# Minibinder variants against a DUF1330 domain-containing protein

The target is a bacterial DUF1330 domain-containing protein.

Target sequence: MSGYIIYHYNIVDKERINELGPLSLPIVEKYKGELVVASPVTCLEGSPYTHMVVYKFASMEKAQAFYESAESRELSKLRNEVTEGFVVLVPEYGHDYV

Starting binder sequence: SLEAEEAFEELKKSEEYKRYFLIMAAFGESYGAVEGKDEKAFRSFLRSSAEGFKGYPVISRIAEALAEMPSVEEAIDLFLREVRELRSQ

Here is the predicted structure of the unmutated complex.
């Protein structure tokens, strides 16, 4: 089942944030991820954050391997400097509950 | 510039390169690096793109060629023109 990596955040360094996307794309491609969201958001309720990025992977295992890769850990240093928010790993709907 | 235009013509020969370029462009647009016409933001975006895509020479060449253009406004206009053309396909 597909897995999603979801970033939701405010931008705290407007100059350096522009480095984050281009540096992330080769890593995402290496793990066969697909960019499905990269946008400012319209807050409907509750969220204190302004931007969302979502990558879809063919499996939860691939999504986790992407996030835990050495390349992603290095890039996370930049992300943590230029954004404030969270990242979550989310399975695609369709799991059996029985 | 002639170098940028030549690289864009090479980009158009590959569906894979066109797709990656459009994904790269989506990030630049989302962060306001392109629409705001902020020279520092746009050049930072281009430099990061050239480094991030070193393994994909056509895309890295586009980023480097645009970053070398003396006029940021002309570079932005060329970038947006090419994005619009690719999206209309």
């Amino acid at each position: 089942m597909s897995g999603y990596i979801i970033y939701h955040y405010n931008i705290v360094d407007k100059e350096r944030i522009n480095e984050l996307g281009p540096l992330s794309l080769p890593i995402v491609e290496k793990y066969k991820g697909e960019l499905v969201v990269a946008s400012p958001v319209t807050c409907l309720e509750g969220s204190p954050y302004t931007h969302m990025v979502v990558y879809k992977f063919a499996s939860m295992e691939k999504a986790q391997a992407f996030y835990e890769s050495a390349e992603s850990r290095e890039l996370s240093k930049l992300r943590n400097e230029v954004t404030e928010g969270f990242v979550v790993l989310v399975p695609e709907y369709g799991h059996d509950y029985v | 510039s002639l170098e940028a235009e030549e690289a864009f013509e090479e980009l158009k020969k590959s569906e894979e390169y066109k797709r990656y370029f459009l994904i790269m462009a989506a990030f630049g647009e989302s962060y306001g690096a392109v629409e705001g016409k902020d020279e520092k933001a746009f050049r930072s975006f281009l430099r990061s793109s050239a480094e991030g895509f070193k393994g994909y020479p056509v895309i890295s060449r586009i980023a480097e060629a645009l970053a070398e253009m003396p006029s940021v406004e002309e570079a932005i206009d060329l970038f947006l023109r090419e994005v619009r053309e690719l999206r209309s396909q």

All structures and outcomes here are computed, so each ranking reflects a model's assessment of a predicted interface and not a laboratory measurement.

## Round 1: I23K

I23K ranks far higher than the starting design and becomes the current lead. The model cannot place the starting binder reliably, so there are no earlier contacts to compare. K23, in binder helix 2, lies against target L25 and L35. Lysine may suit this spot because its methylene groups can cover the leucines while its charged tip stays exposed.

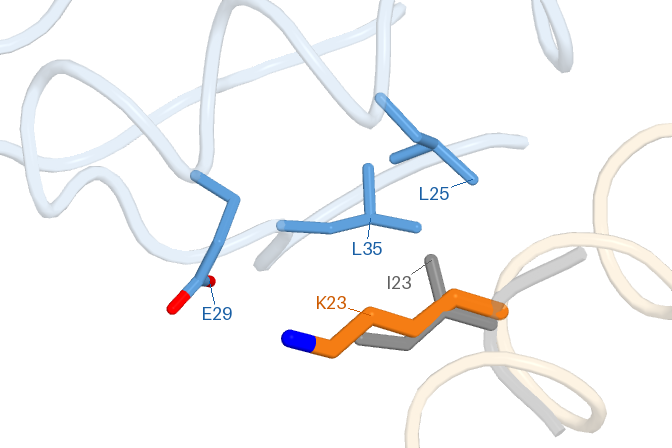
I23K near target L25, E29 and L35, with the old side chain in gray, the new one in orange and target residues in blue. Only one of the repeated predictions is pictured each time, with dashes for its possible hydrogen bonds; only those that persist from model to model count as bonds in the text.

## Round 2: Y31F/F45Y

Predicted binding is stronger with Y31F/F45Y, and both mutations are kept. In a binder loop, Y31 rests on target I17 and N18, whereas F31 sits against the strand residues Y9, A38, H51 and V53. In helix 3, Y45 keeps the contact F45 makes with target P22 but drops N18. Binder S30 gains a hydrogen bond to the target A38 backbone, and the binder A33 backbone gains one to target N18. Losing the hydroxyl plausibly lets ring 31 settle into a largely nonpolar site, although this round does not separate the two mutations.

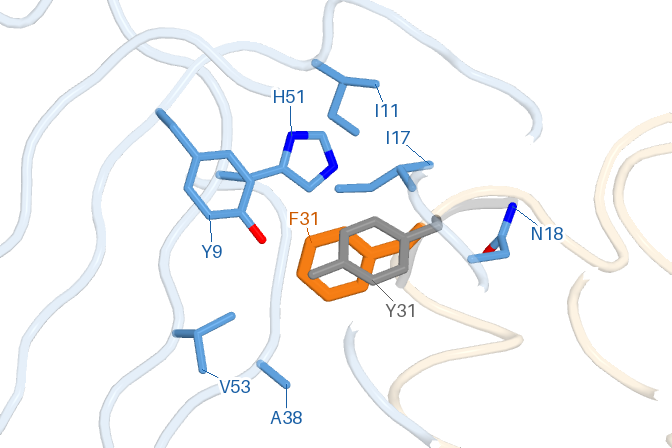
Y31F with target Y9, I11, I17, N18, A38, H51 and V53.

## Round 3: F31M/F53L

F31M/F53L ranks far lower than the current lead and is discarded. M31 touches target I17 and H51, giving up Y9, A38 and V53. In helix 3, L53 meets target P26 in place of the P22 and L25 covered by F53. Hydrogen bonds from binder S30, A33 and S44 also disappear. Flat rings may fill these sites better than aliphatic chains, but either mutation could account for the drop.

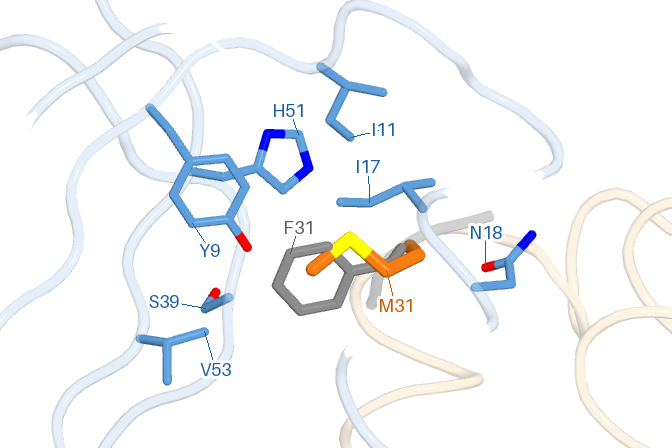
F31M with target Y9, I11, I17, N18, S39, H51 and V53.

## Round 4: K23G

By the model, K23G is less likely to bind, so lysine stays. In the current lead, K23 both covers target L25 and L35 and forms a salt bridge with target E29. Glycine only grazes the leucines, and a new salt bridge from binder R19 to E29 does not compensate. Lost packing and glycine's poor helix propensity are both plausible causes.

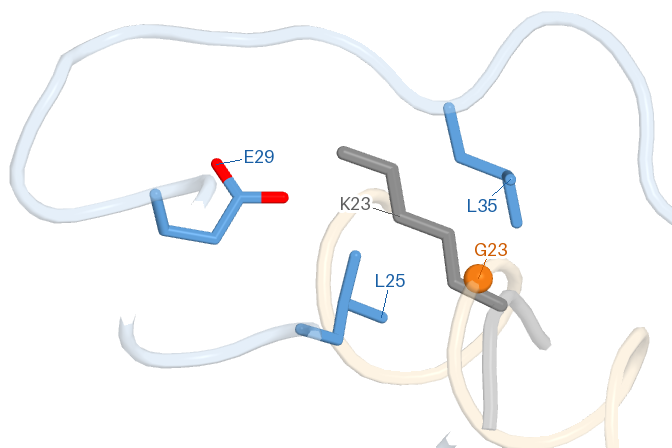
K23G beside target L25, E29 and L35.

## Round 5: S48A

S48A ranks higher and joins the current lead. At this helix 3 position, serine and alanine contact the same target residues, E19, P22 and L23, and binder S44 loses its hydrogen bond to E19, so the contacts alone do not explain the gain. Alanine probably benefits from favoring a helix and from having no hydroxyl to bury in a tight space.

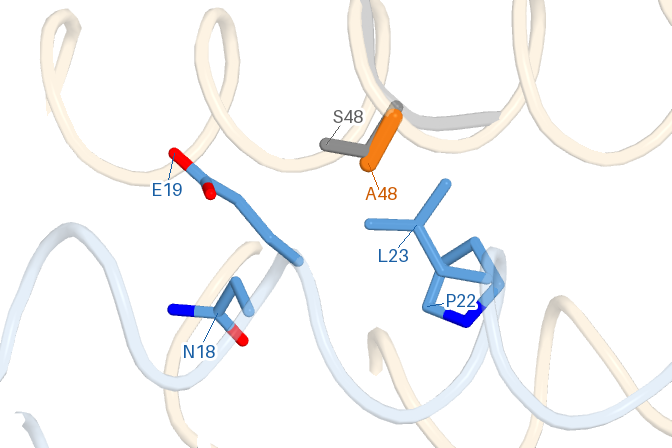
S48A against target N18, E19, P22 and L23.

## Round 6: S30A

S30A leaves the ranking about the same and is not adopted. In helix 2, alanine cannot make serine's hydrogen bond to the target A38 backbone, although its own backbone still bonds to target H51. The hydroxyl appears dispensable, perhaps because bonding to the target offers little advantage over bonding to water.

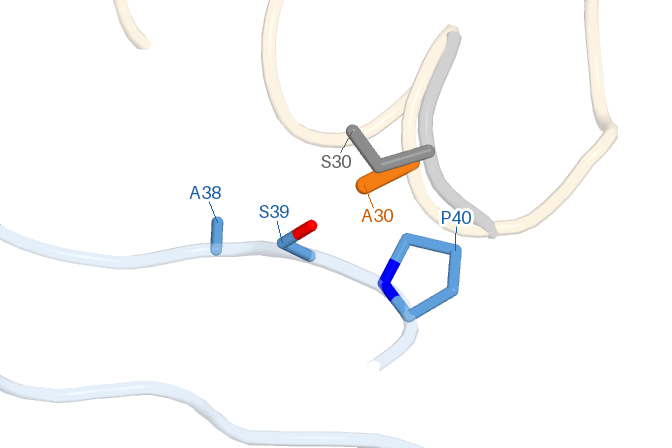
S30A beside target A38, S39 and P40.

## Round 7: F31Y

With F31Y, predicted binding is far weaker, and the current lead keeps phenylalanine. Tyrosine forms a hydrogen bond to target Y9 and still meets H51, but leaves A38 and V53 for I11, I17 and N18. Binder S30 and A33 lose their hydrogen bonds to target A38 and N18, respectively. This single mutation isolates the value of F31: the added hydroxyl seems to displace the ring and its loop, at a cost the new bond does not repay.

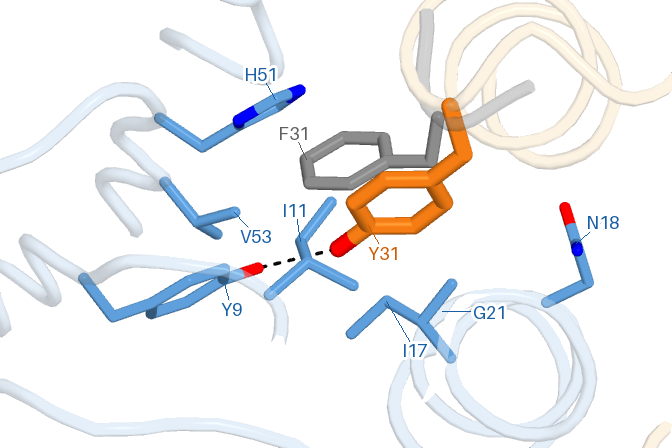
F31Y among target Y9, I11, I17, N18, G21, H51 and V53.

## Round 8: Y20L

The model rates Y20L more likely to bind, and the mutation is carried forward. In helix 2, Y20 both touches target E29 and hydrogen-bonds to it, while L20 retains only the packing. No added contact accounts for the improvement. Leucine's greater helix propensity may contribute, and the lost hydrogen bond may be worth little.

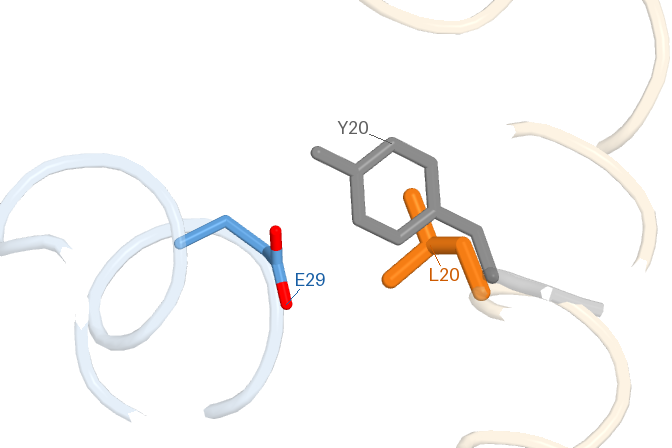
Y20L next to target E29.

## Round 9: K23S/Y56F

K23S/Y56F ranks about level with the current lead, which is retained. S23 still contacts target L25 and L35 but cannot form the salt bridge to E29. In a binder loop, F56 rests on target E29, which Y56 scarcely reaches, and binder K40 gains a salt bridge to target E15. The charge at position 23 thus seems dispensable in this pairing, though gains elsewhere could mask a cost.

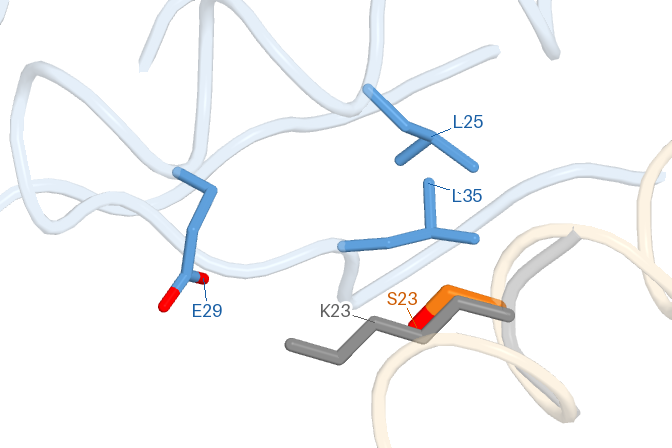
K23S with target L25, E29 and L35.

## Round 10: G32A/A48L

G32A/A48L makes predicted binding far weaker, and neither mutation is kept. Loop residue 32 stays at the fringe of the interface, brushing target N18 and now K14. L48 contacts target E19 and P22 but loses L23, while binder F31 parts from target V53. Leucine may wedge the helices apart, or the loop may need glycine's backbone freedom; the pair leaves both possibilities open.

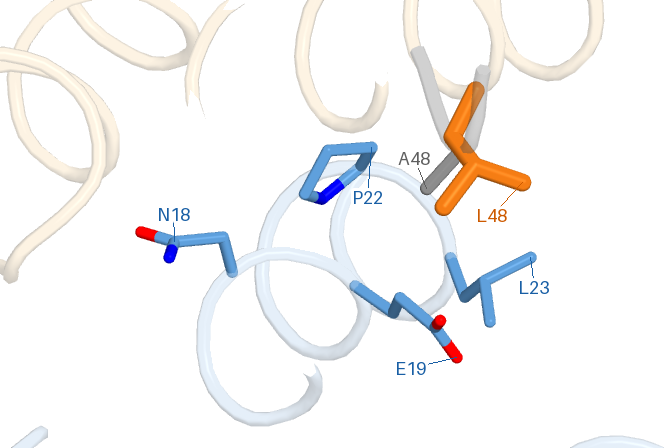
A48L against target N18, E19, P22 and L23.

## Round 11: A41K/E51F

Predicted binding is essentially unchanged by A41K/E51F, so the current lead stands. Both positions lie in helix 3. A41 only skims target K14, E15 and N18, whereas K41 leans on K14. F51 contacts target L23, as E51 does. Together, the larger side chains bring no evident benefit, which is consistent with peripheral positions.

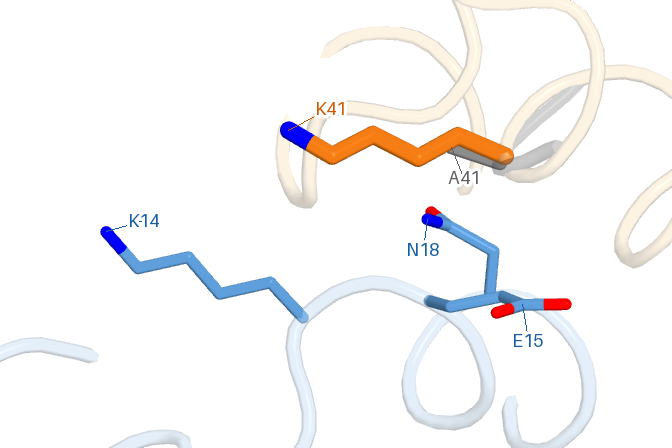
A41K near target K14, E15 and N18.

## Round 12: K23I/A48N

K23I/A48N is far less likely to bind, according to the model, and is set aside. I23 keeps contact with target L25 and L35 but loses the salt bridge to E29, which now lies near the like-charged binder E16. N48 loses alanine's contact with target L23, and the backbone hydrogen bonds from binder S30, F31 and A33 vanish. Either mutation could contribute to this wider loosening.

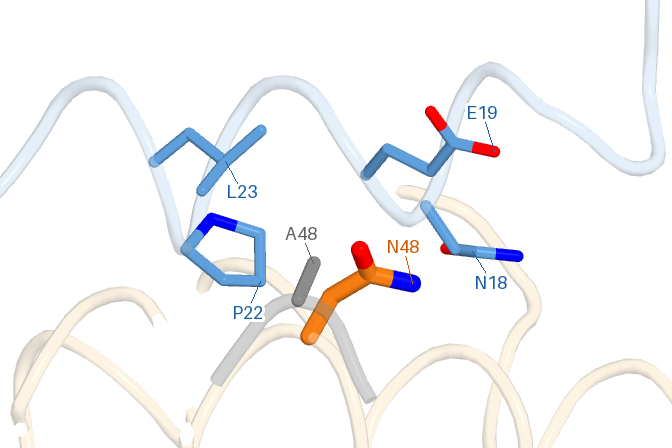
A48N with target N18, E19, P22 and L23.

## Round 13: S30H

S30H ranks about the same as the current lead, and serine remains. Histidine preserves the hydrogen bonds to target A38 and H51 and adds contact with S39 and P40, while the binder F31 backbone loses its bond to target N18. With alanine also tolerated, side-chain identity appears to matter little at position 30.

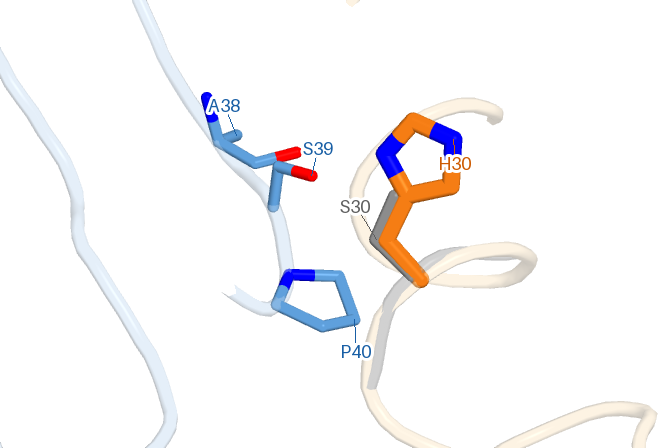
S30H beside target A38, S39 and P40.

## Round 14: F31Y/Y45F

F31Y/Y45F ranks lower and is not carried forward. Y31 again bonds to target Y9 and abandons A38 and V53, and binder S30 and A33 again lose hydrogen bonds. F45 touches target P22 just as Y45 does. Round 7 points to position 31 as the likely cause. The drop is smaller here, but the current lead has since acquired L20, so the difference cannot be assigned to Y45F.

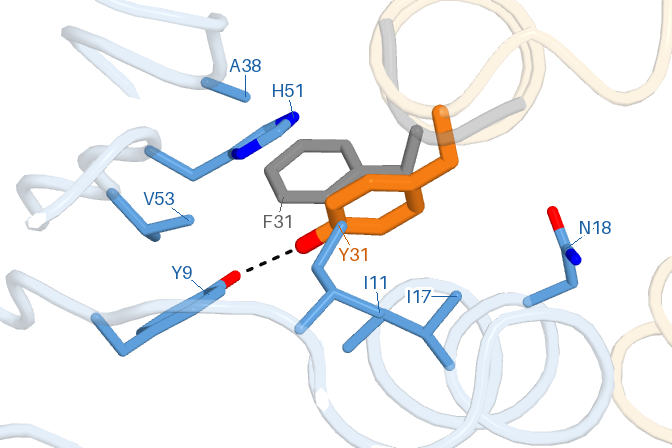
F31Y with target Y9, I11, I17, N18, A38, H51 and V53.

## Round 15: F31E

F31E weakens predicted binding and is rejected. Glutamate contacts only target I17, in place of the Y9, A38, H51 and V53 reached by phenylalanine, and the backbone bond to target N18 is lost. A carboxylate is costly to remove from water, which probably keeps it out of the site the ring occupies.

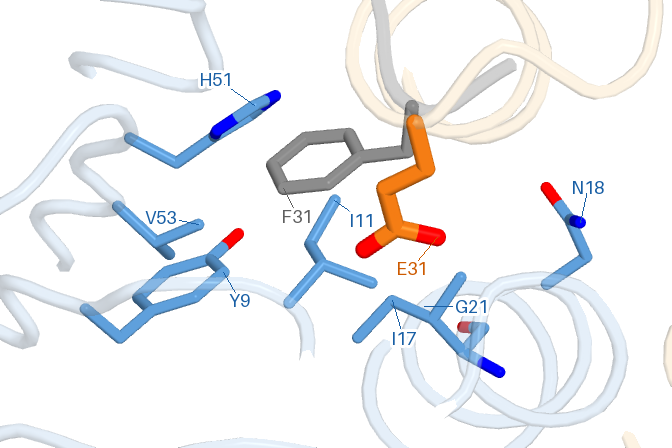
F31E among target Y9, I11, I17, N18, G21, H51 and V53.

## Round 16: F27N

The F27N variant ranks far lower, leaving the current lead in place. From helix 2, F27 spans target G21, L25, L35, A38, V53 and Y55, bridging helix and strands. Asparagine makes only glancing contact with target G21, P22, L25 and A38, and binder S30 and F31 lose their backbone hydrogen bonds. The small polar amide apparently cannot replace a hydrophobic anchor that also positions its neighbors.

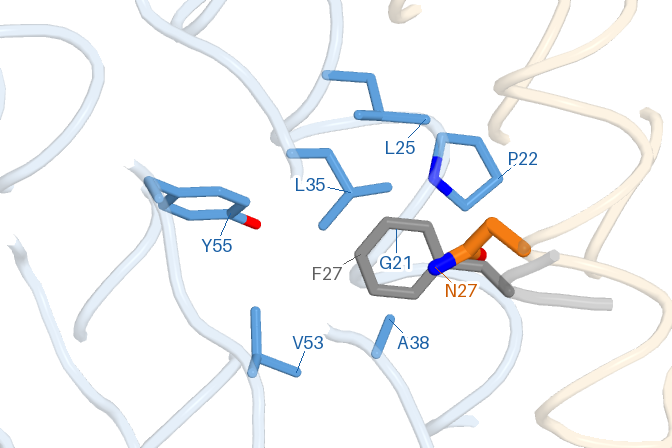
F27N with target G21, P22, L25, L35, A38, V53 and Y55.

## Round 17: A48N

A48N alone is less likely to bind, by the model, so alanine is retained. N48 touches target E19 but loses P22 and L23, and binder A33 loses its backbone bond to target N18. Together with the serine and leucine variants, this suggests a site suited to a small nonpolar residue. The larger drop in round 12 implies that K23I carries a cost of its own.

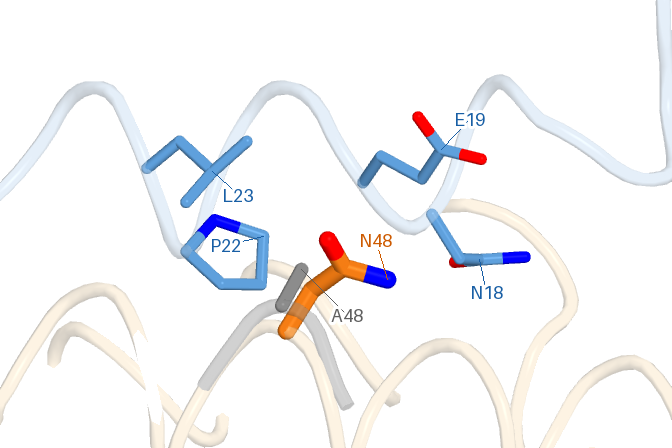
A48N beside target N18, E19, P22 and L23.

## Round 18: A41S

A41S has no appreciable effect on the ranking and is not kept. Serine, like alanine, hardly reaches target K14, E15 and N18. The position probably lies too far out for an added hydroxyl to matter.

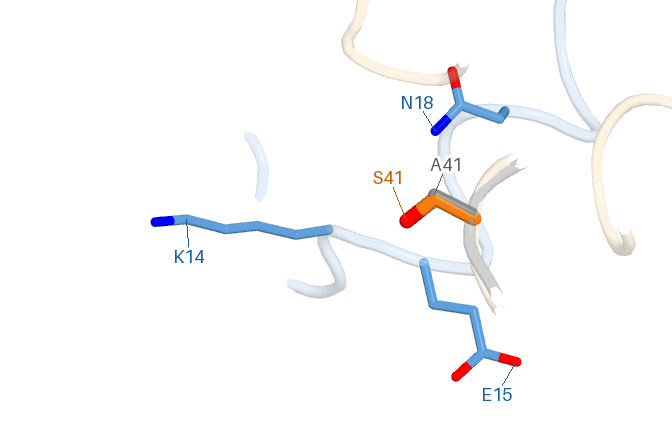
A41S near target K14, E15 and N18.

## Final design and target preferences

The best design overall is the lead established in round 8, Y20L/I23K/Y31F/F45Y/S48A. It ranks far higher than the start, and its interface is predicted with confidence.

Final binder sequence: SLEAEEAFEELKKSEEYKRLFLKMAAFGESFGAVEGKDEKAFRSYLRASAEGFKGYPVISRIAEALAEMPSVEEAIDLFLREVRELRSQ

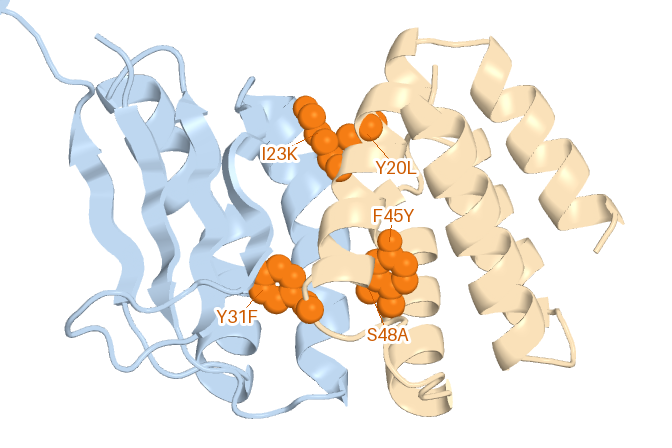
The final complex, with the target in pale blue, the binder in pale orange and side chains that differ from the start as orange spheres.

The predictions favor an interface built around binder F27 and F31. F27 lies between the target helix and strands, and F31 sits against target Y9, A38, H51 and V53, supported by backbone hydrogen bonds from binder residues 30, 31 and 33. Against the target helix around P22, the model prefers the small, nonpolar alanine at binder position 48. Binder Y45 and F53 also cover P22, although neither is tested alone.

Near target L25, E29 and L35, the predictions favor leucine over tyrosine at binder position 20 and lysine over isoleucine or glycine at 23, where serine is tolerated alongside Y56F. Binder positions 30, 41 and 51 accept the substitutions tried without clear gain.

By the model, the changes to avoid are a small polar residue at binder position 27, a hydroxyl or negative charge at 31, and added bulk or polarity at 48. Overall, predicted binding to this target benefits more from closely fitted nonpolar side chains than from extra side-chain hydrogen bonds.